Reading the interface between a minibinder and an ANTAR domain protein

The target is an ANTAR domain-containing protein from Mycobacteriaceae, or possibly one domain of it: MTTPSRREDPSSRRMIDLATGMLMGLRGCSERDAFDDLVKAVHETGIGPAALATALVHLVGGERDGVPHQTEAALVWGHLLPARVASAAVAE

The starting design is a 91-residue minibinder: MSIFEQFVERIVNRIKELDPEFRVKVVADEGENSGVAFFFVFKGDKKYVYFLYLEIEDGVATLHLIPAQGYNEELDNLIAKLEKEFKAILQ

The two are predicted to dock like this:
């Protein structure tokens, strides 16, 4: 099997890849469309790509341990979430 | 100034040098061993986005500098040239 040109990624890149995959599932869209959604969110919020991706990953996972920007991620993507995680948004 | 910040600054400067009408907005974050940035490039009604990813782990650098959205031949060529230059610096 031919390995894609991408090499094994370091763990610190994991959050952007996870967020993209989560958006693919949440929106029912292509990887490209999911990545474009992340790009748009970064542009609109001014929050760094890794930080915003991390916030989405934790929001989907239901984690509430003080991850930065989780409220902003909920404002951007909260409408896509199943009901059981929709209440994860918190006041800043 | 970190090497990541130096790369970001050089990208912005080279884009503006290519065409003074380009406006560039950078959104980036930098961790202990990594940095990522989007470069939002505007001219008139046109928008182009480029993505920089740099990570250094156990002395090994991984760098990507690639088009993310939009198509502009001059910008895309500049970005490809800069990626080569940055990879050479990191060796």
């Amino acid at each position: 099997m031919t390995t894609p040109s991408r090499r094994e990624d370091p763990s610190s890149r994991r959050m952007i890849d996870l967020a993209t995959g989560m958006l693919m599932g949440l929106r029912g869209c292509s990887e490209r469309d999911a990545f474009d959604d992340l790009v748009k969110a970064v542009h609109e919020t001014g929050i760094g790509p890794a930080a915003l991706a991390t916030a989405l990953v934790h929001l989907v996972g239901g984690e509430r341990d003080g991850v930065p920007h989780q409220t902003e991620a909920a404002l951007v993507w909260g409408h896509l979430l199943p009901a059981r995680v929709a209440s994860a948004a918190v006041a800043e | 100034m970190s090497i990541f910040e130096q790369f970001v600054e050089r990208i912005v400067n080279r884009i503006k040098e290519l065409d003074p009408e380009f406006r560039v907005k950078v959104v980036a974050d930098e961790g202990e061993n990594s940095g990522v940035a989007f470069f939002f490039v505007f001219k008139g009604d046109k928008k182009y986005v480029y993505f920089l990813y740099l990570e250094i782990e156990d002395g090994v650098a991984t760098l990507h500098l690639i088009p993310a959205q939009g198509y502009n031949e001059e910008l895309d060529n500049l970005i490809a040239k800069l990626e080569k230059e940055f990879k050479a610096i990191l060796q």

The site is mostly helical. Target residues Ile16, Phe35, Val39, Val42 and Pro49 form a nonpolar patch, accompanied by the polar Ser12, Arg13, Arg32, Asp36 and His43. A loop from Gly46 to Gly48 leads into the helix carrying Pro49, Ala50 and Ala51. The binder meets this surface with four beta strands.

All structures and outcomes here are computational predictions, not experimental measurements. Each mutant is made from the running best, initially the starting design, and compared with it.

V27Y, on the binder's first strand, ranks about the same as the start. Val27 rests against target Val42, Gly46 and Ile47, whereas tyrosine gives up Ile47 and hydrogen bonds to His43. Meanwhile, binder Lys25 loses its hold on His43 and binder Phe40 leaves Val42. Gains and losses may cancel, and valine stays.

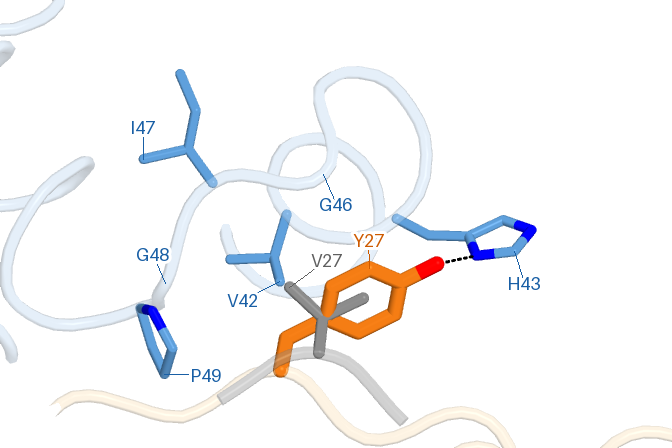
V27Y, with the old side chain in gray, the new one in orange, and target residues including Val42, His43, Gly46 and Ile47 in blue. The close-ups each come from a single predicted structure, whose polar contacts are dashed; the text goes by what most predictions agree on, which may be fewer bonds.

With K25S+V36I, predicted binding is far weaker. Binder Lys25 lies against target His43 and hydrogen bonds to its backbone, but serine makes no lasting contact. On the second strand, Ile36 exchanges target Ala50 for Ser12, and the binder shifts in the site. Either replacement could be responsible.

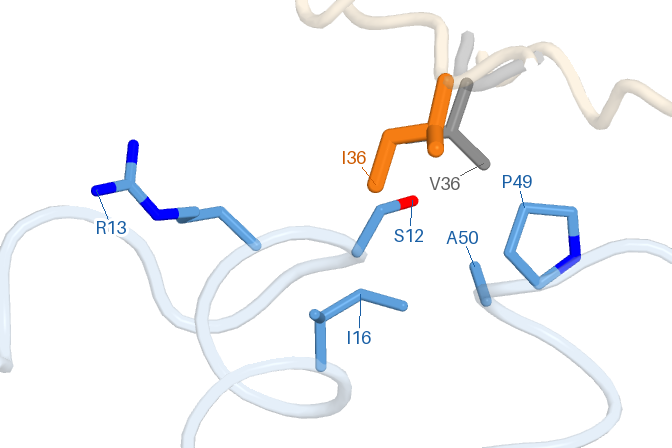
V36I beside target Ser12, Ile16, Pro49 and Ala50.

K25E+F38W is strongly disfavored by the calculation, which finds no reliable placement for the binder. The pair reverses the charge next to target His43 and enlarges binder Phe38, which sits among target Phe35, Val39, Val42 and Pro49. Glutamate cannot donate lysine's hydrogen bond, and tryptophan may crowd the patch, but their effects cannot be separated.

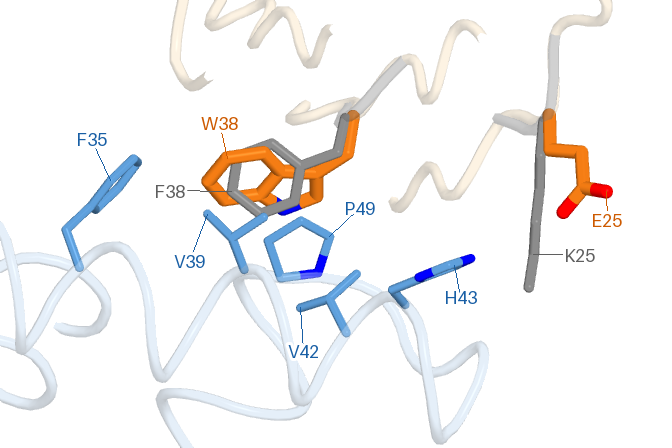
K25E+F38W laid onto the earlier design's pose, with target Phe35, Val39, Val42, His43 and Pro49.

K25R+E55R ranks worse. Arg25 preserves the lysine's interactions with target His43, while position 55 on the third strand trades a contact with target Pro10 for a salt bridge to Asp9. These contacts look reasonable and do not explain the decline.

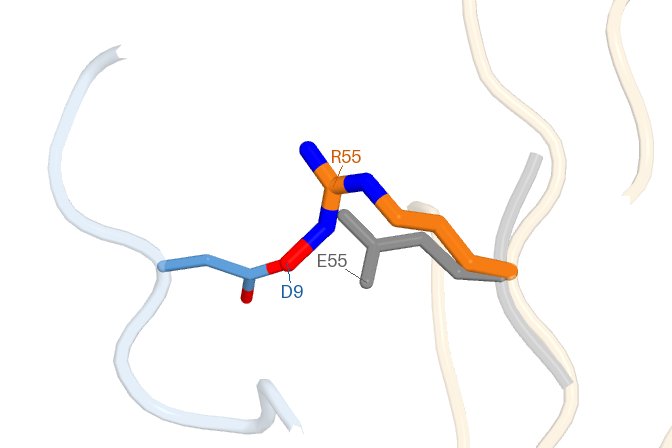
E55R near target Asp9, with the old binder laid onto the new pose.

For V27E, predicted affinity is much lower, and no dependable bound arrangement emerges. Valine and tyrosine both offer nonpolar surface to target Val42 and Gly46. A carboxylate there would probably shed water without finding a compensating partner.

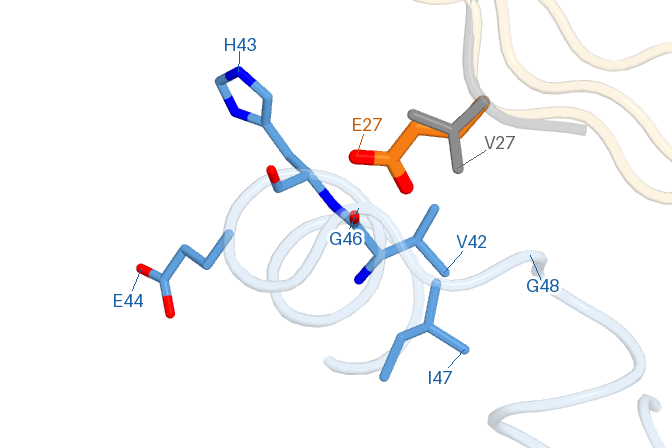
V27E laid onto the earlier design's pose, near target Val42, Glu44, Gly46 and Ile47.

Q69I, on the fourth strand, ranks far worse. Isoleucine still touches target Asp36 and Val39, but it cannot reproduce glutamine's hydrogen bond to Asp36. Binder Phe42 also loses contact with target His43. The acidic Asp36 seems to need a polar partner.

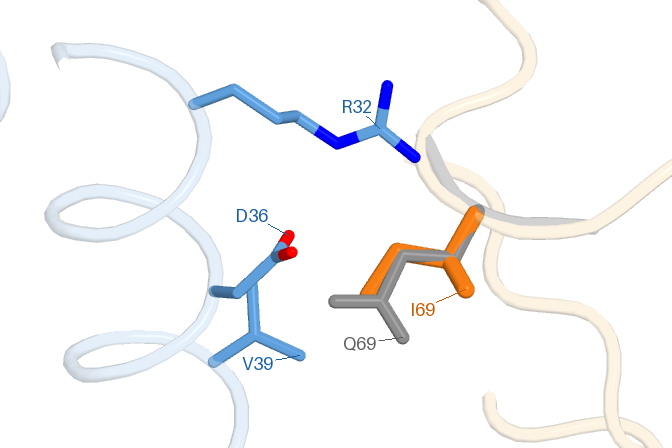
Q69I with target Arg32, Asp36 and Val39, the old binder laid onto the new pose.

V36E is computed to be unfavorable. Valine touches target Ile16, Pro49 and Ala50, and glutamate abandons these for a hydrogen bond to Ser12. Binder Ser34 also gains a bond to Ser12. The new bonds apparently do not pay for putting a longer, charged side chain beside the nonpolar patch.

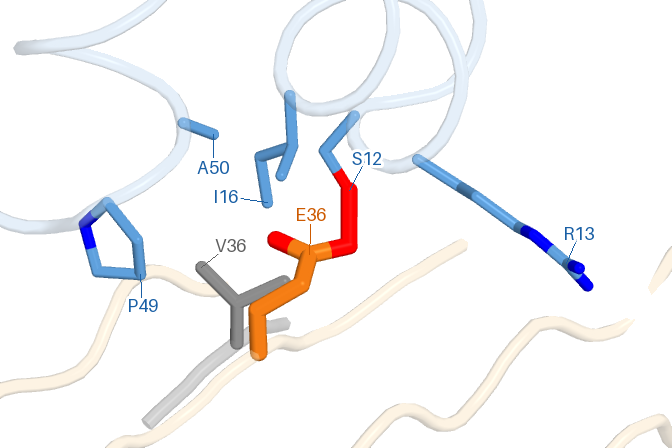
V36E among target Ser12, Ile16, Pro49 and Ala50.

For F40Y, on the second strand, predicted binding is stronger. Phenylalanine lies against target Val39, Val42 and His43. Tyrosine lets go of Val42, but keeps its ring on Val39 and His43 and adds hydrogen bonds to their backbone, a likely source of the gain. Binder Ser34 bonds to target Ser12 here too. F40Y is carried forward as the running best.

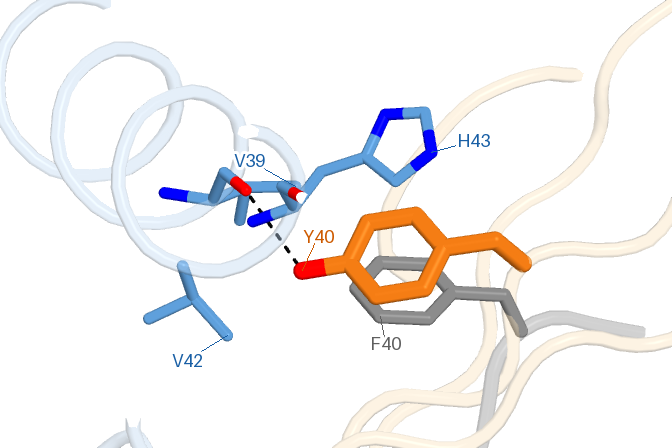
F40Y against target Val39, Val42 and His43.

K25L+E32N ranks far worse than this new running best, and the binder's position becomes uncertain. Leucine cannot supply the hydrogen bond from Lys25 to the backbone of target His43. Binder Glu32 sits in a loop with no persistent target contact, so suspicion falls on K25L, though the pair does not isolate it.

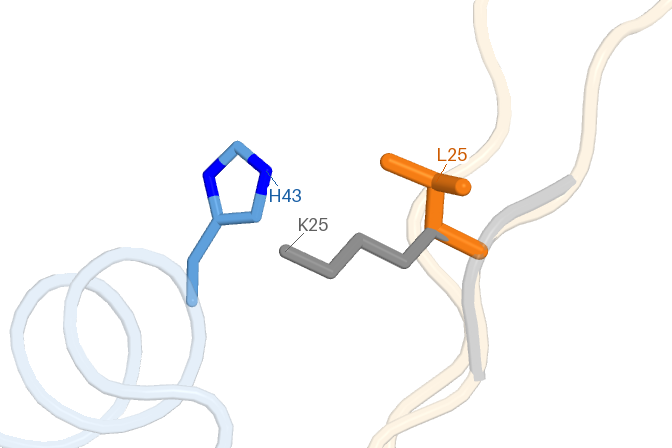
K25L laid onto the earlier design's pose, next to target His43.

G31R is strongly disfavored by the calculation, which gives no trustworthy complex. Binder Gly31 has no stable contact with the target, so lost contacts offer no explanation. Its loop may need glycine's backbone freedom, or may lack room for arginine.

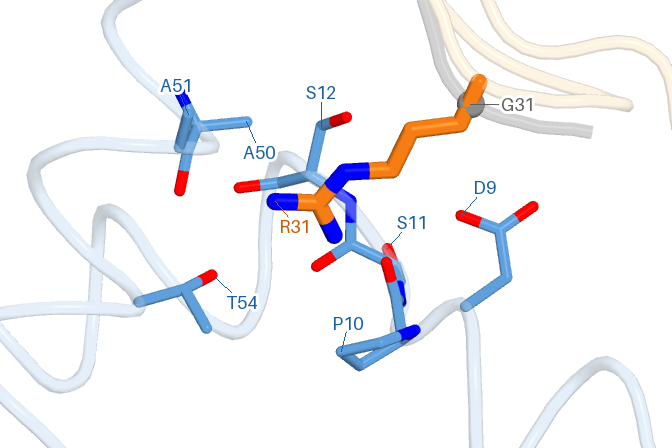
G31R laid onto the earlier design's pose, near target Asp9, Pro10, Ser11, Ala50 and Ala51.

V36A is favored by the calculation. In the running best, Val36 touches target Ser12, Ile16, Pro49 and Ala50, while alanine reaches only Pro49. Elsewhere, binder Gln69 settles against target Asp36. A smaller side chain may let the sheet seat more comfortably, which fits the poorer results of the mutants carrying glutamate or isoleucine here. V36A joins F40Y in the running best.

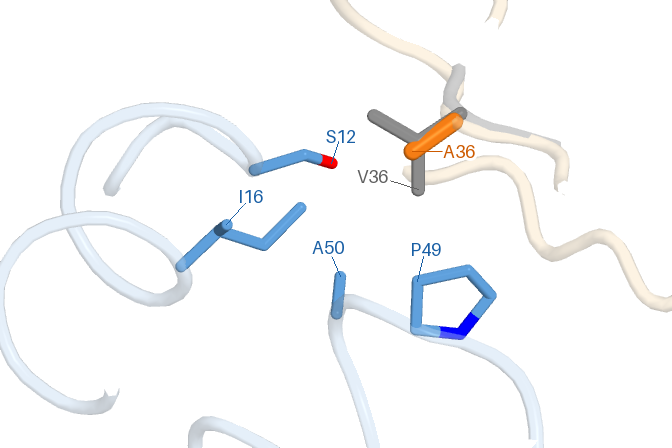
V36A beside target Ser12, Ile16, Pro49 and Ala50.

With Y40I, predicted affinity is far lower, and the binder cannot be placed with confidence. Isoleucine has neither the ring that covers target Val39 and His43 nor the hydroxyl that bonds to their backbone. Being hydrophobic is apparently not enough at this position, and tyrosine stays.

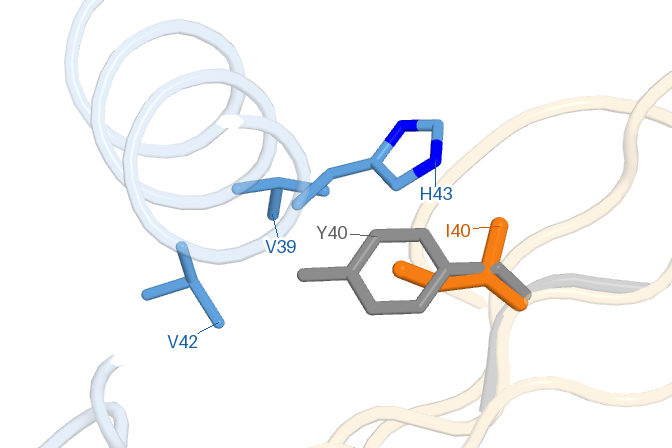
Y40I with target Val39, Val42 and His43.

D29M, on the first strand, is computed to be highly unfavorable and leaves the binding mode unresolved. Binder Asp29 touches target Gly48 and Ala50 and hydrogen bonds to the backbone of Ala50 and Ala51. Backbone NH groups at the start of a helix lack partners within it, and aspartate is well suited to cap them. Methionine probably cannot fill that role.

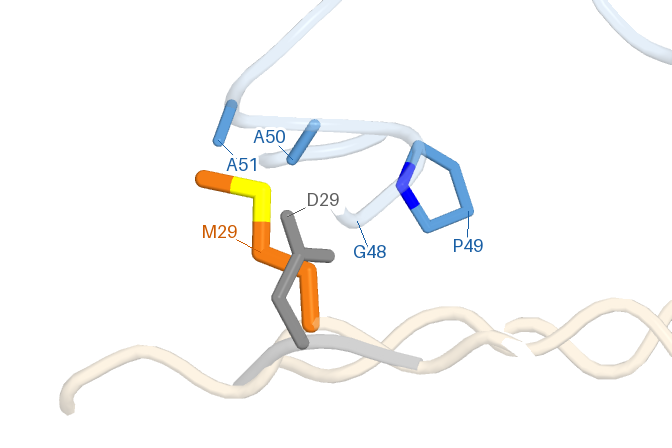
D29M laid onto the earlier design's pose, by target Gly48, Pro49, Ala50 and Ala51.

F51Y+Y53T, both on the third strand, ranks better. Tyr51 keeps phenylalanine's contacts with target Ile16 and Phe35. Tyr53 lies against target Ser12 and Arg13, whereas the smaller threonine only grazes Arg13. Binder Glu55 now hydrogen bonds to target Ser11 and the backbone of Arg13, and binder His64 bonds to Arg13 as well. Removing the bulky ring may make room for this polar network, but neither replacement is tested alone. Both enter the running best.

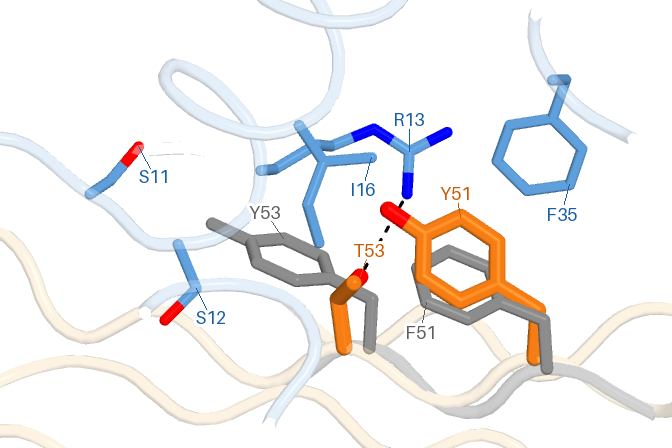
F51Y+Y53T with target Ser11, Ser12, Arg13, Ile16 and Phe35.

With A37L, on the second strand, predicted binding is weaker. Alanine and leucine alike only brush target Pro49, and the differences appear elsewhere. Binder Lys25 loses its bond to the backbone of target His43, while binder Ser34 and Ala36 come away from target Ser11 and Pro49, respectively. Binder Glu55 does gain a bond to the backbone of target Ser12. The extra bulk may nudge the sheet out of position.

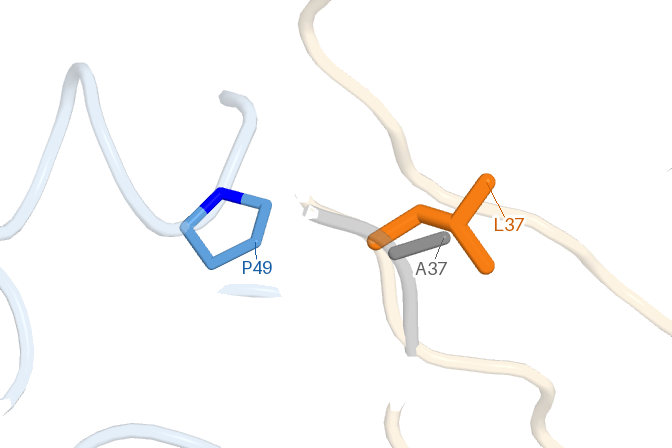
A37L near target Pro49.

D29Y ranks far worse, with no convincing bound structure. Like methionine, tyrosine removes the compact carboxylate that meets the backbone of target Ala50 and Ala51. Its hydroxyl, at the far end of a large ring, is probably badly placed to substitute.

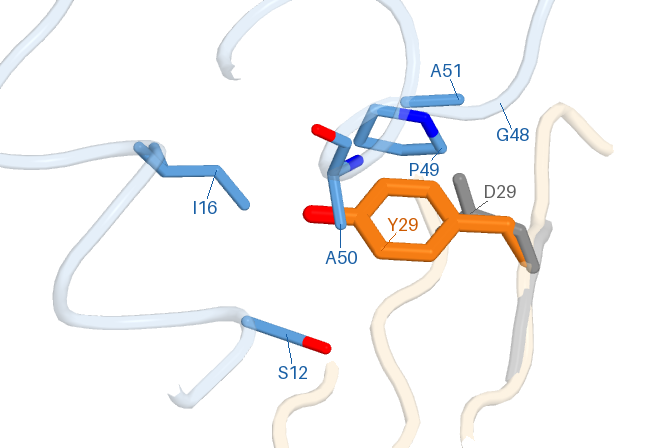
D29Y laid onto the earlier design's pose, near target Gly48, Pro49, Ala50 and Ala51.

The best design overall carries V36A+F40Y+F51Y+Y53T and ranks far better than the start, with a confidently predicted interface: MSIFEQFVERIVNRIKELDPEFRVKVVADEGENSGAAFFYVFKGDKKYVYYLTLEIEDGVATLHLIPAQGYNEELDNLIAKLEKEFKAILQ

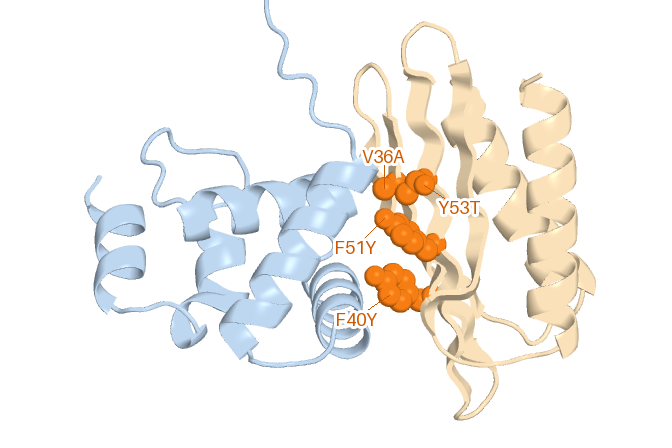
The whole final complex, with the target in pale blue, the binder in pale orange, and side chains that differ from the start as orange spheres.

Against this target, the predictions favor a sheet with an aromatic center. Binder Phe38 sits among target Phe35, Val39, Val42 and Pro49, and an aromatic ring at binder position 51 covers Ile16 and Phe35. Position 40 does best with tyrosine, which combines packing with backbone hydrogen bonds at target Val39 and His43. Beside these rings, small residues are preferred: alanine at binder positions 36 and 37, and threonine at 53, at least when paired with Tyr51. Position 27 accepts valine or tyrosine.

Around that center, the predictions favor well-matched polar partners. Binder Asp29 caps the target helix at Ala50 and Ala51, and binder Gln69 bonds to target Asp36. Binder Ser34, Glu55 and His64 engage the target from Ser11 to Arg13. Binder Lys25 reaches the backbone of target His43 and seems worth keeping, although it is only ever replaced alongside another residue.

The calculations argue against negative charge at binder positions 27 and 36, added bulk at 37, arginine in place of the loop's Gly31, and replacements that remove the hydrogen-bonding groups of Asp29, Tyr40 or Gln69. An extra hydrogen bond or salt bridge does not by itself ensure stronger predicted binding, so each replacement is best judged by what happens across the whole interface.